# Designing a minibinder for a CGNR zinc finger protein

The target is a zinc finger CGNR domain-containing protein from Actinomycetes.

Target sequence: MDVQVRPMPMDTLVELVNGWGAEPRRAGARSDVPARAGHVHGAGLPRDLADRLTDADLVAFADLVFAIFDLPTTAERVGRISALLAGLTVRPDLVIDDGGGDGDGGGGVRVRPVWRTTADDALLAAALLALRDQLTGRDPGRLGICVDGGCADVYVDVSPAGRRRFCSVQCQNRARAADYRRRLRAAR

Starting binder: MISPAELDDLLERFYAVAFHMSKEDRGFKELMRAFRRVRATGTPDDVADFERLLRELERRVAA

Structure prediction before any mutation:
């Protein structure tokens, strides 16, 4: 079946990976089941298809995307994304919005770009298309994994200098506090 | 199996290098992966691998 997908919002991608991925969950000691509705309904695929995703589907997806963030180099990330895209049935398409039929006579046709894929490929396609856009629009080094030792959350660095190393202020503060305590012991 | 105290020591040494490393440094990414293994298993082999990578980066930061 052909389904329409859009590139997944990067915030949604990050939330899915961190909520469902084995490494973020283990590092953060998460034991609860993540909430699904906000994550999957905003993921760039049809709502009825999002409703049919299983927990196992989300775990497999999150682990696959986490592995992309964890690759050592930009060239390896690009190669993995390219190889995964080549394995999908994904094509560009256009759709016409009806304009609501208000009868103003202006004939305002709105044309939107979409991607078409299969139901089985939709979640991964939405994510890979988002990563493709991210890598071509900004410094590829902005895809990161939190450097805090008690965390493995992924993040997208949107800071001006691209030097962010932590997924959150909380993780940064934890790391700085540990480094400060080490320096105090060394000074004694 | 690594003790909590040993793990804390390694973690503090890890942070000392982390603040000097680019998140895109291959050696640092390898160190991060090795630390995740130490947390997951705590085996002597995983600890030894992590310490080897850590000492390598400590030398780079000191240079």
């Amino acid at each position: 079946m052909d389904v329409q997908v859009r590139p997944m919002p990067m915030d949604t991608l990050v939330e899915l990976v961190n909520g469902w991925g084995a490494e973020p969950r283990r590092a953060g000691a998460r034991s609860d089941v993540p909430a699904r509705a906000g994550h999957v309904h905003g993921a760039g695929l049809p709502r009825d298809l999002a409703d049919r995703l299983t927990d196992a589907d989300l775990v497999a997806f999150a682990d696959l995307v986490f592995a992309i963030f964890d690759l050592p180099t930009t060239a390896e990330r690009v190669g993995r994304i390219s190889a995964l895209l080549a394995g999908l049935t994904v094509r560009p398409d256009l759709v016409i919005d009806d304009g609501g039929g208000d009868g103003d006579g202006g004939g305002g046709v709105r044309v939107r770009p979409v991607w078409r894929t299969t139901a089985d490929d939709a979640l991964l396609a939405a994510a890979l298309l988002a990563l493709r856009d991210q890598l071509t629009g900004r410094d590829p080094g902005r895809l990161g994994i939190c450097v805090d030792g008690g965390c493995a959350d992924v993040y997208v660095d949107v800071s001006p200098a691209g030097r962010r190393r932590f997924c959150s202020v909380q993780c940064q503060n934890r790391a700085r506090a540990a480094d400060y305590r080490r320096r105090l012991r060394a000074a004694r | 199996m690594i003790s909590p105290a040993e793990l804390d020591d390694l973690l503090e040494r890890f942070y000392a290098v982390a603040f000097h490393m680019s998140k895109e440094d291959r050696g640092f990414k390898e160190l991060m992966r090795a630390f995740r293994r130490v947390r997951a298993t705590g085996t002597p082999d995983d600890v030894a691998d992590f310490e080897r990578l850590l000492r390598e980066l400590e030398r780079r930061v000191a240079a």

Every structure and binding outcome here is a computed prediction, not a measurement.

## The binder's loop and flanking helices

Our first mutant combines E6R, M21G and K29R. The binder's E6 has no steady contact, loop residue M21 hydrogen-bonds through its backbone to target R165, and K29 in helix 2 bonds to the backbone of target L71 and P72. What is the verdict against the template, our best design so far?

Neutral: predicted binding is flat, so the starting design stays. G21 keeps the backbone bond, which needs no side chain, and R29 finds alternative backbone partners in target F69 and L143.

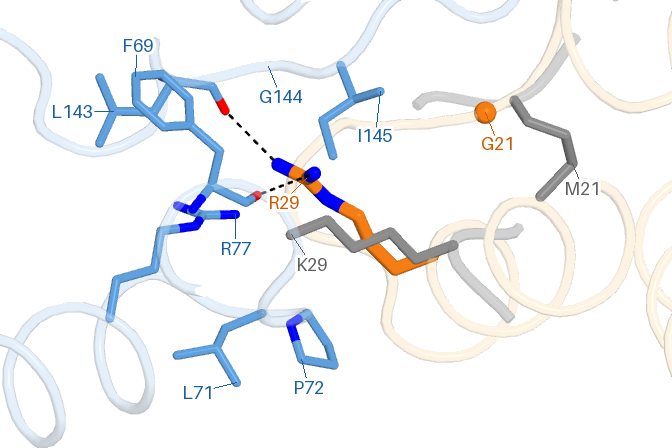
K29R and M21G with target F69, L71, P72 and R77, showing old side chains in gray, new ones in orange and target residues in blue. The close-ups each come from a single predicted structure, whose polar contacts are dashed; a bond that most other predictions lack is treated as absent in the text.

Next come F14V and R36H. In helix 1, F14 grazes target V147 and G149; in helix 2, R36 forms salt bridges with target E23 and D70. How does this mutant compare?

It is predicted to bind far worse, and has no reliable pose. Histidine is shorter than arginine and mostly uncharged, so it may serve that acidic pair poorly, though F14V could also contribute.

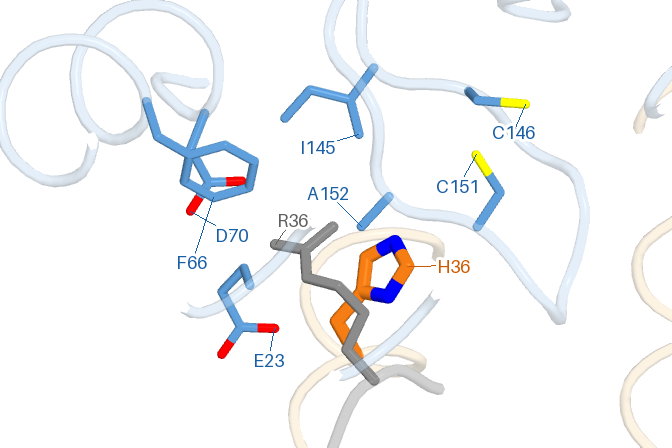
R36H beside target E23, F66 and D70.

The binder's F19 lies against target F166, A175, R176 and D179, while its R26 touches target P72 and pairs with E76. Where does a mutant with F19D and R26Y land?

Far below the template in predicted binding, with its placement uncertain. Plausibly, aspartate both gives up the ring's nonpolar contact and repels target D179. Tyrosine also cannot form a salt bridge.

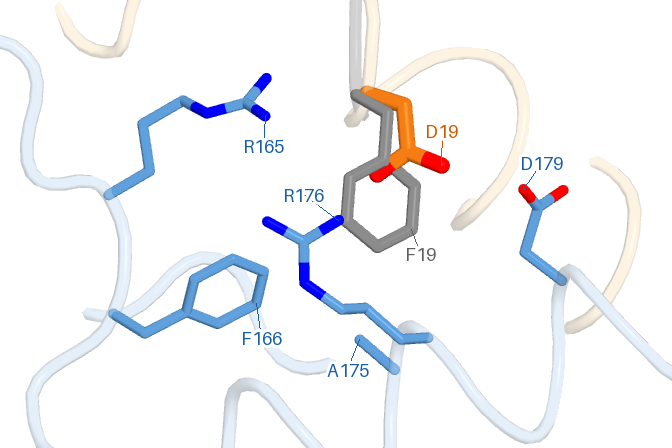
F19D, superimposed on the template's pose, near target F166, A175, R176 and D179.

## Helix 1 and the target's V147–G150 loop

Y15E, E24D and R36N arrive together. The binder's Y15 hydrogen-bonds to target D148 and G149, E24 pairs with target R77, and R36 with target E23 and D70. What verdict would you give?

Unfavourable: predicted binding falls, and no clear pose emerges. A negative charge beside target D148 is one suspect, and the loss of the binder's R36 is another.

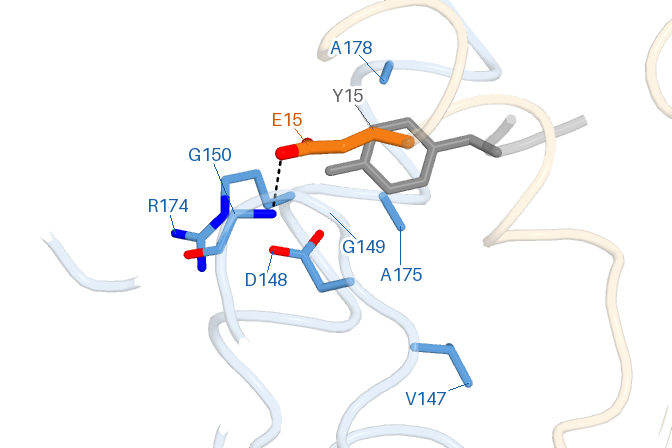
Y15E with target D148, G149, R174 and A178.

Now take E12I and A18D. The binder's E12 forms a salt bridge with target R185, and the backbone of A18 bonds to target R165. Does binding improve?

It is predicted to be worse than the template's, again without a dependable pose. Isoleucine forfeits the charge pairing, and aspartate may sit badly near the greasy target V147.

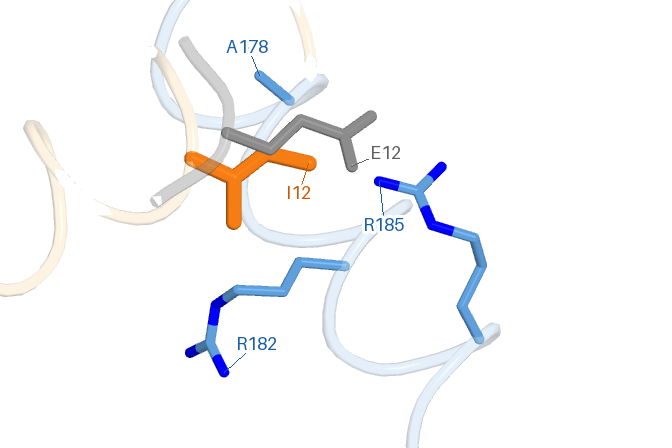
E12I near target A178, R182 and R185.

F19E replaces the ring lying on target F166 and A175, while M32R replaces a helix 2 methionine resting on target I145 and V147. Where does this pair land?

Far below the template, by prediction, with no settled placement. Both edits put charges at largely nonpolar contacts, where shedding water is probably costly.

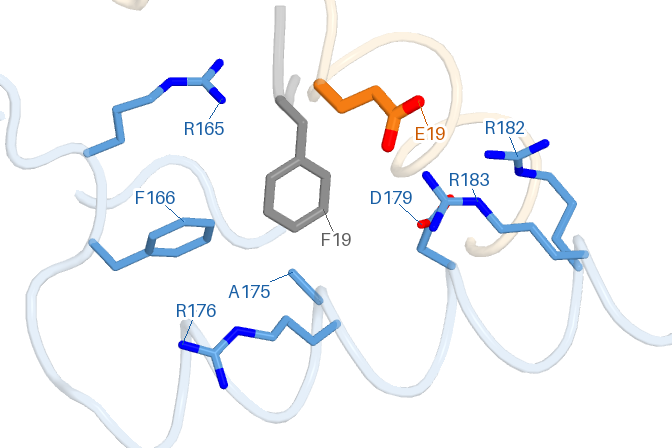
F19E among target F166, A175, R176 and D179.

A18G trims the residue whose backbone bonds to target R165, and F28L changes a helix 2 contact with target V147. What is the verdict?

Favourable: predicted binding rises, and this mutant becomes the template. Both contacts survive. The binder's Y15 loses its hydrogen bonds but now touches target G150 and R174, while E12 leaves target R185 and meets A178. Smaller side chains may let the binder settle differently, but the contacts don't clearly explain the gain.

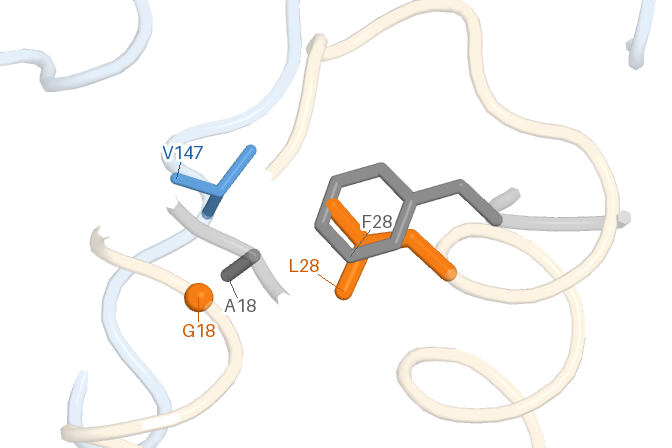
A18G and F28L around target V147.

## The target's D70, D148 and D179

The next edits are H20F and R36K. The binder's H20 hydrogen-bonds to target D179, and R36 touches target E23 and F66 while pairing with D70. How does the mutant compare with the new template?

Its predicted binding is far worse, and its pose is unresolved. Phenylalanine offers an aspartate no hydrogen bond. Lysine keeps the charge but lacks arginine's broad, flat tip, which may matter here.

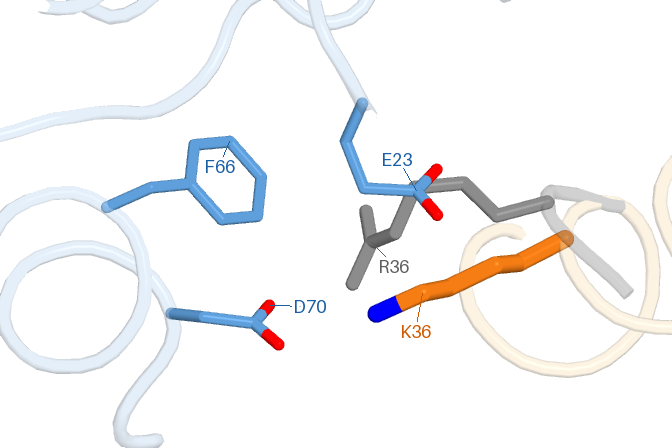
R36K with target E23, F66 and D70.

The binder's Y15 now spreads over target D148 to G150, R174 and A178, and K29 bonds to the backbone of target P72. Where do Y15T and K29R take us?

Above the template in predicted binding, so both are carried forward. T15 hydrogen-bonds to the backbone of target G149, and R29 to that of target D70 and L71. These bonds may explain the gain, but K29R also appeared in a neutral mutant, and neither edit is isolated.

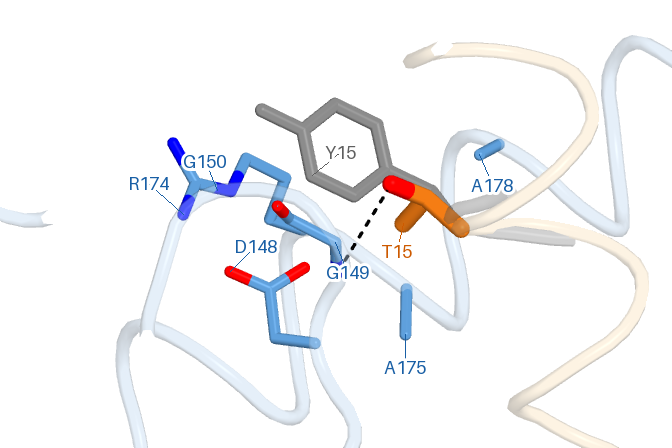
Y15T beside target D148, G149, R174 and A175.

Then come D8E, T15R and H20R. The binder's D8 has no steady partner, T15 bonds to target G149, and H20 to target D179. What verdict do they earn?

Favourable: predicted binding goes up, and all three enter the template. R15 forms a salt bridge with target D148, and R20 with target D179, while E8 stays free. The pairings seem to outweigh repulsion from nearby target R174, R182 and R183.

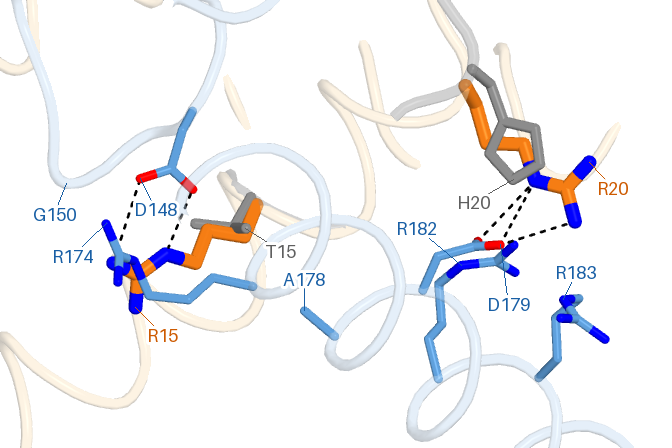
T15R and H20R with target D148, R174, D179 and R182.

The binder's E12 currently touches target A178 and pairs with R181, and F14 rests on target G149. How does binding fare after E12R and F14K?

It is predicted to be far worse. K14 gains a bond to the backbone of target V147, but R12 loses the salt bridge and only skims target A178. Turning an acid into a base beside the target's arginine-rich helix is a likely cost.

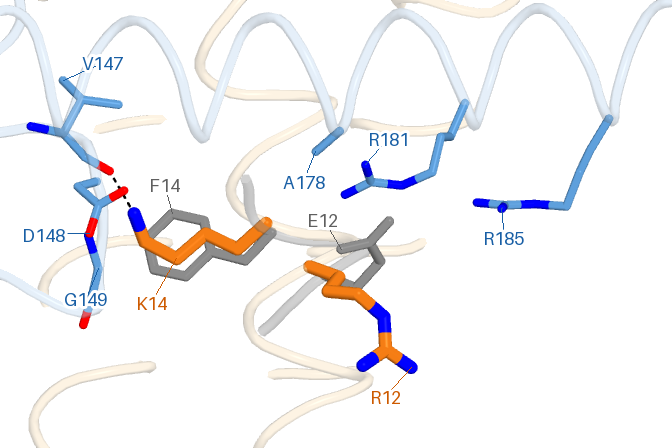
F14K and E12R near target V147, G149, A178 and R181.

R15K alters the partner of target D148, and M32V shortens the side chain covering target I145 and V147. Where does this mutant land?

Far below the template in the prediction. K15 still touches target D148 but makes no salt bridge, and V32 has no steady contact. The binder's L11, F35 and A40 lose contacts too. Chemically similar replacements apparently lack the required shape or reach.

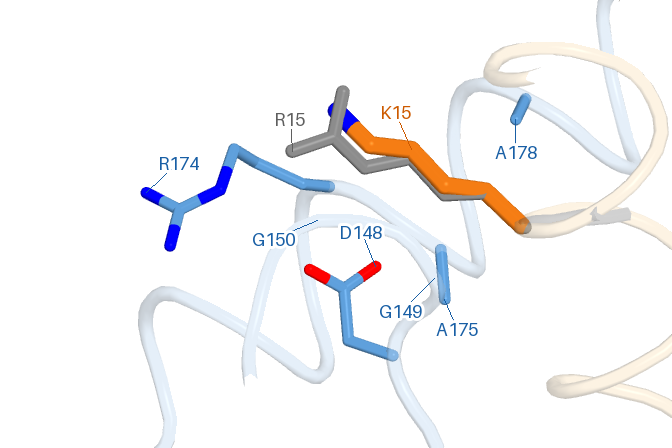
R15K beside target D148, R174 and A175.

## The loop and helix 2

The binder's M21 bonds through its backbone to target R165, and R29 bonds to the backbone of target D70 and L71. What is the verdict on M21E with R29L?

Strongly unfavourable: predicted binding drops sharply, leaving no trustworthy pose. Leucine's side chain cannot donate hydrogen bonds, which may be the problem. Position 21 accepted glycine earlier, though a new charge there could still hurt.

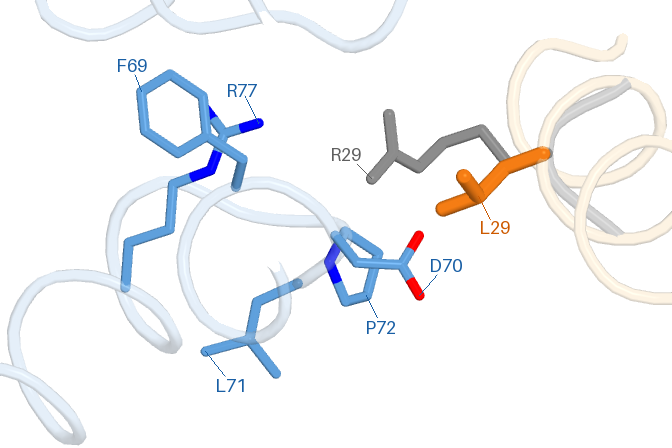
R29L, superimposed on the template's pose, near target D70, L71, P72 and R77.

Now consider K23R with R36H. The binder's K23 pairs with target D157 and bonds to the backbone of G141 and R164, while R36 pairs with target D70. How does this compare?

It is predicted to bind worse. R23 keeps those bonds and adds one to target G162. H36 hydrogen-bonds to target E23 but loses the bridge to D70, and the binder's M32 and F35 lose contacts. Position 36 looks the likelier cause, since every mutant replacing its arginine has fallen behind.

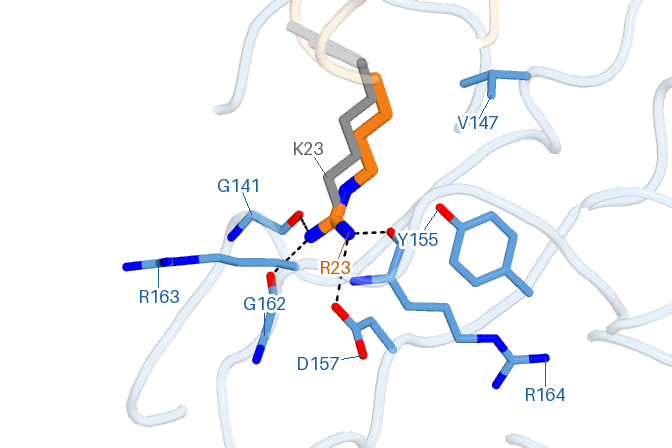
K23R with target G141, D157, G162 and R164.

## Along the face of helix 1

R15H, A16R and R29K change the partner of target D148, an alanine against target A178 and R182, and the residue bonding to target D70 and L71. Where does the trio land?

Far below the template in predicted binding. H15 makes no salt bridge, and K29 bonds to target P72 instead. R16 pairs with target D179, but the binder's R20 loses close contact there, so these arginines may be competing.

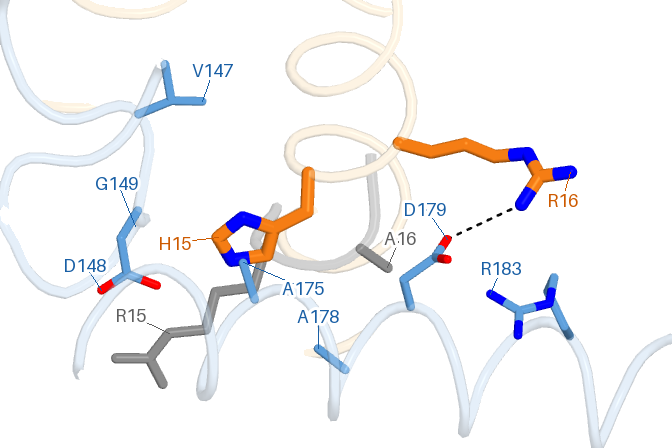
R15H and A16R near target D148, A175, A178 and D179.

The binder's L11 lies on target G149 and G150, and F14 on G149. What verdict would you give L11R and F14M?

Unfavourable: predicted binding goes down. Both new residues keep those contacts, although the binder's F35 loses target G149. Flexible side chains may cover this glycine loop less snugly, but the contacts offer little explanation.

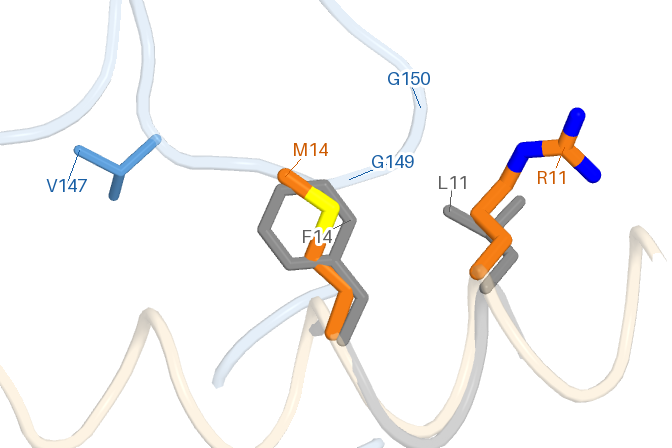
L11R and F14M against target V147, G149 and G150.

A16Y, G18V and R33Y alter the alanine touching target A178 and R182, the glycine bonding to target R165, and a helix 2 arginine paired with target D70. How does the mutant compare?

It is predicted to bind comparably, so the template stays. Y16 touches target D179 and R182, V18 adds target V147 and F166, and Y33 hydrogen-bonds to target D70. These gains may be offset by losing the binder's R33 salt bridge and some contacts of R20 and K23.

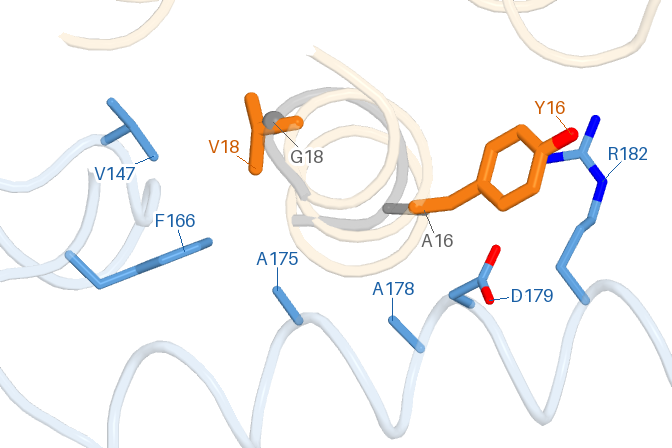
A16Y and G18V with target V147, F166, D179 and R182.

## What this target wants

The best design overall carries D8E, Y15R, A18G, H20R, F28L and K29R. It is predicted to bind far better than the start, with a confidently modelled interface.

Final binder: MISPAELEDLLERFRAVGFRMSKEDRGLRELMRAFRRVRATGTPDDVADFERLLRELERRVAA

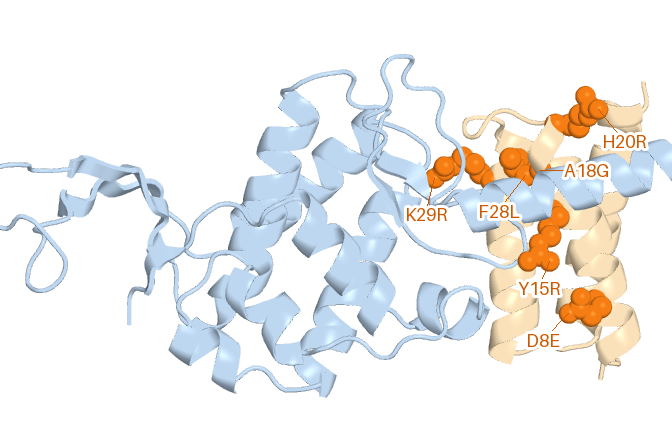
The final complex, with the target in pale blue, the binder in pale orange and side chains that differ from the start as orange spheres.

Since edits always came in groups, each positional preference is an inference. The predictions favor arginine at binder positions 15, 20 and 36, facing target D148, D179 and D70 respectively. They also favor R29 for bonding to the target's backbone, a basic residue at 23 for target D157, and glutamate at 12 beside the target's arginine-rich helix.

For nonpolar contact, the predictions favor the binder's F19 against target A175 and R176, L28 and M32 over target V147, and L11 and F14 on the glycine loop. Binder positions 18 and 21 reach target R165 through their backbones, and both accept glycine. Tyrosines at 16 and 33 with valine at 18 appear tolerated together.

The predictions argue against acids at binder positions 15, 18, 19 and 21, against shortening or charging M32, and against assuming that lysine or histidine can stand in for a well-placed arginine.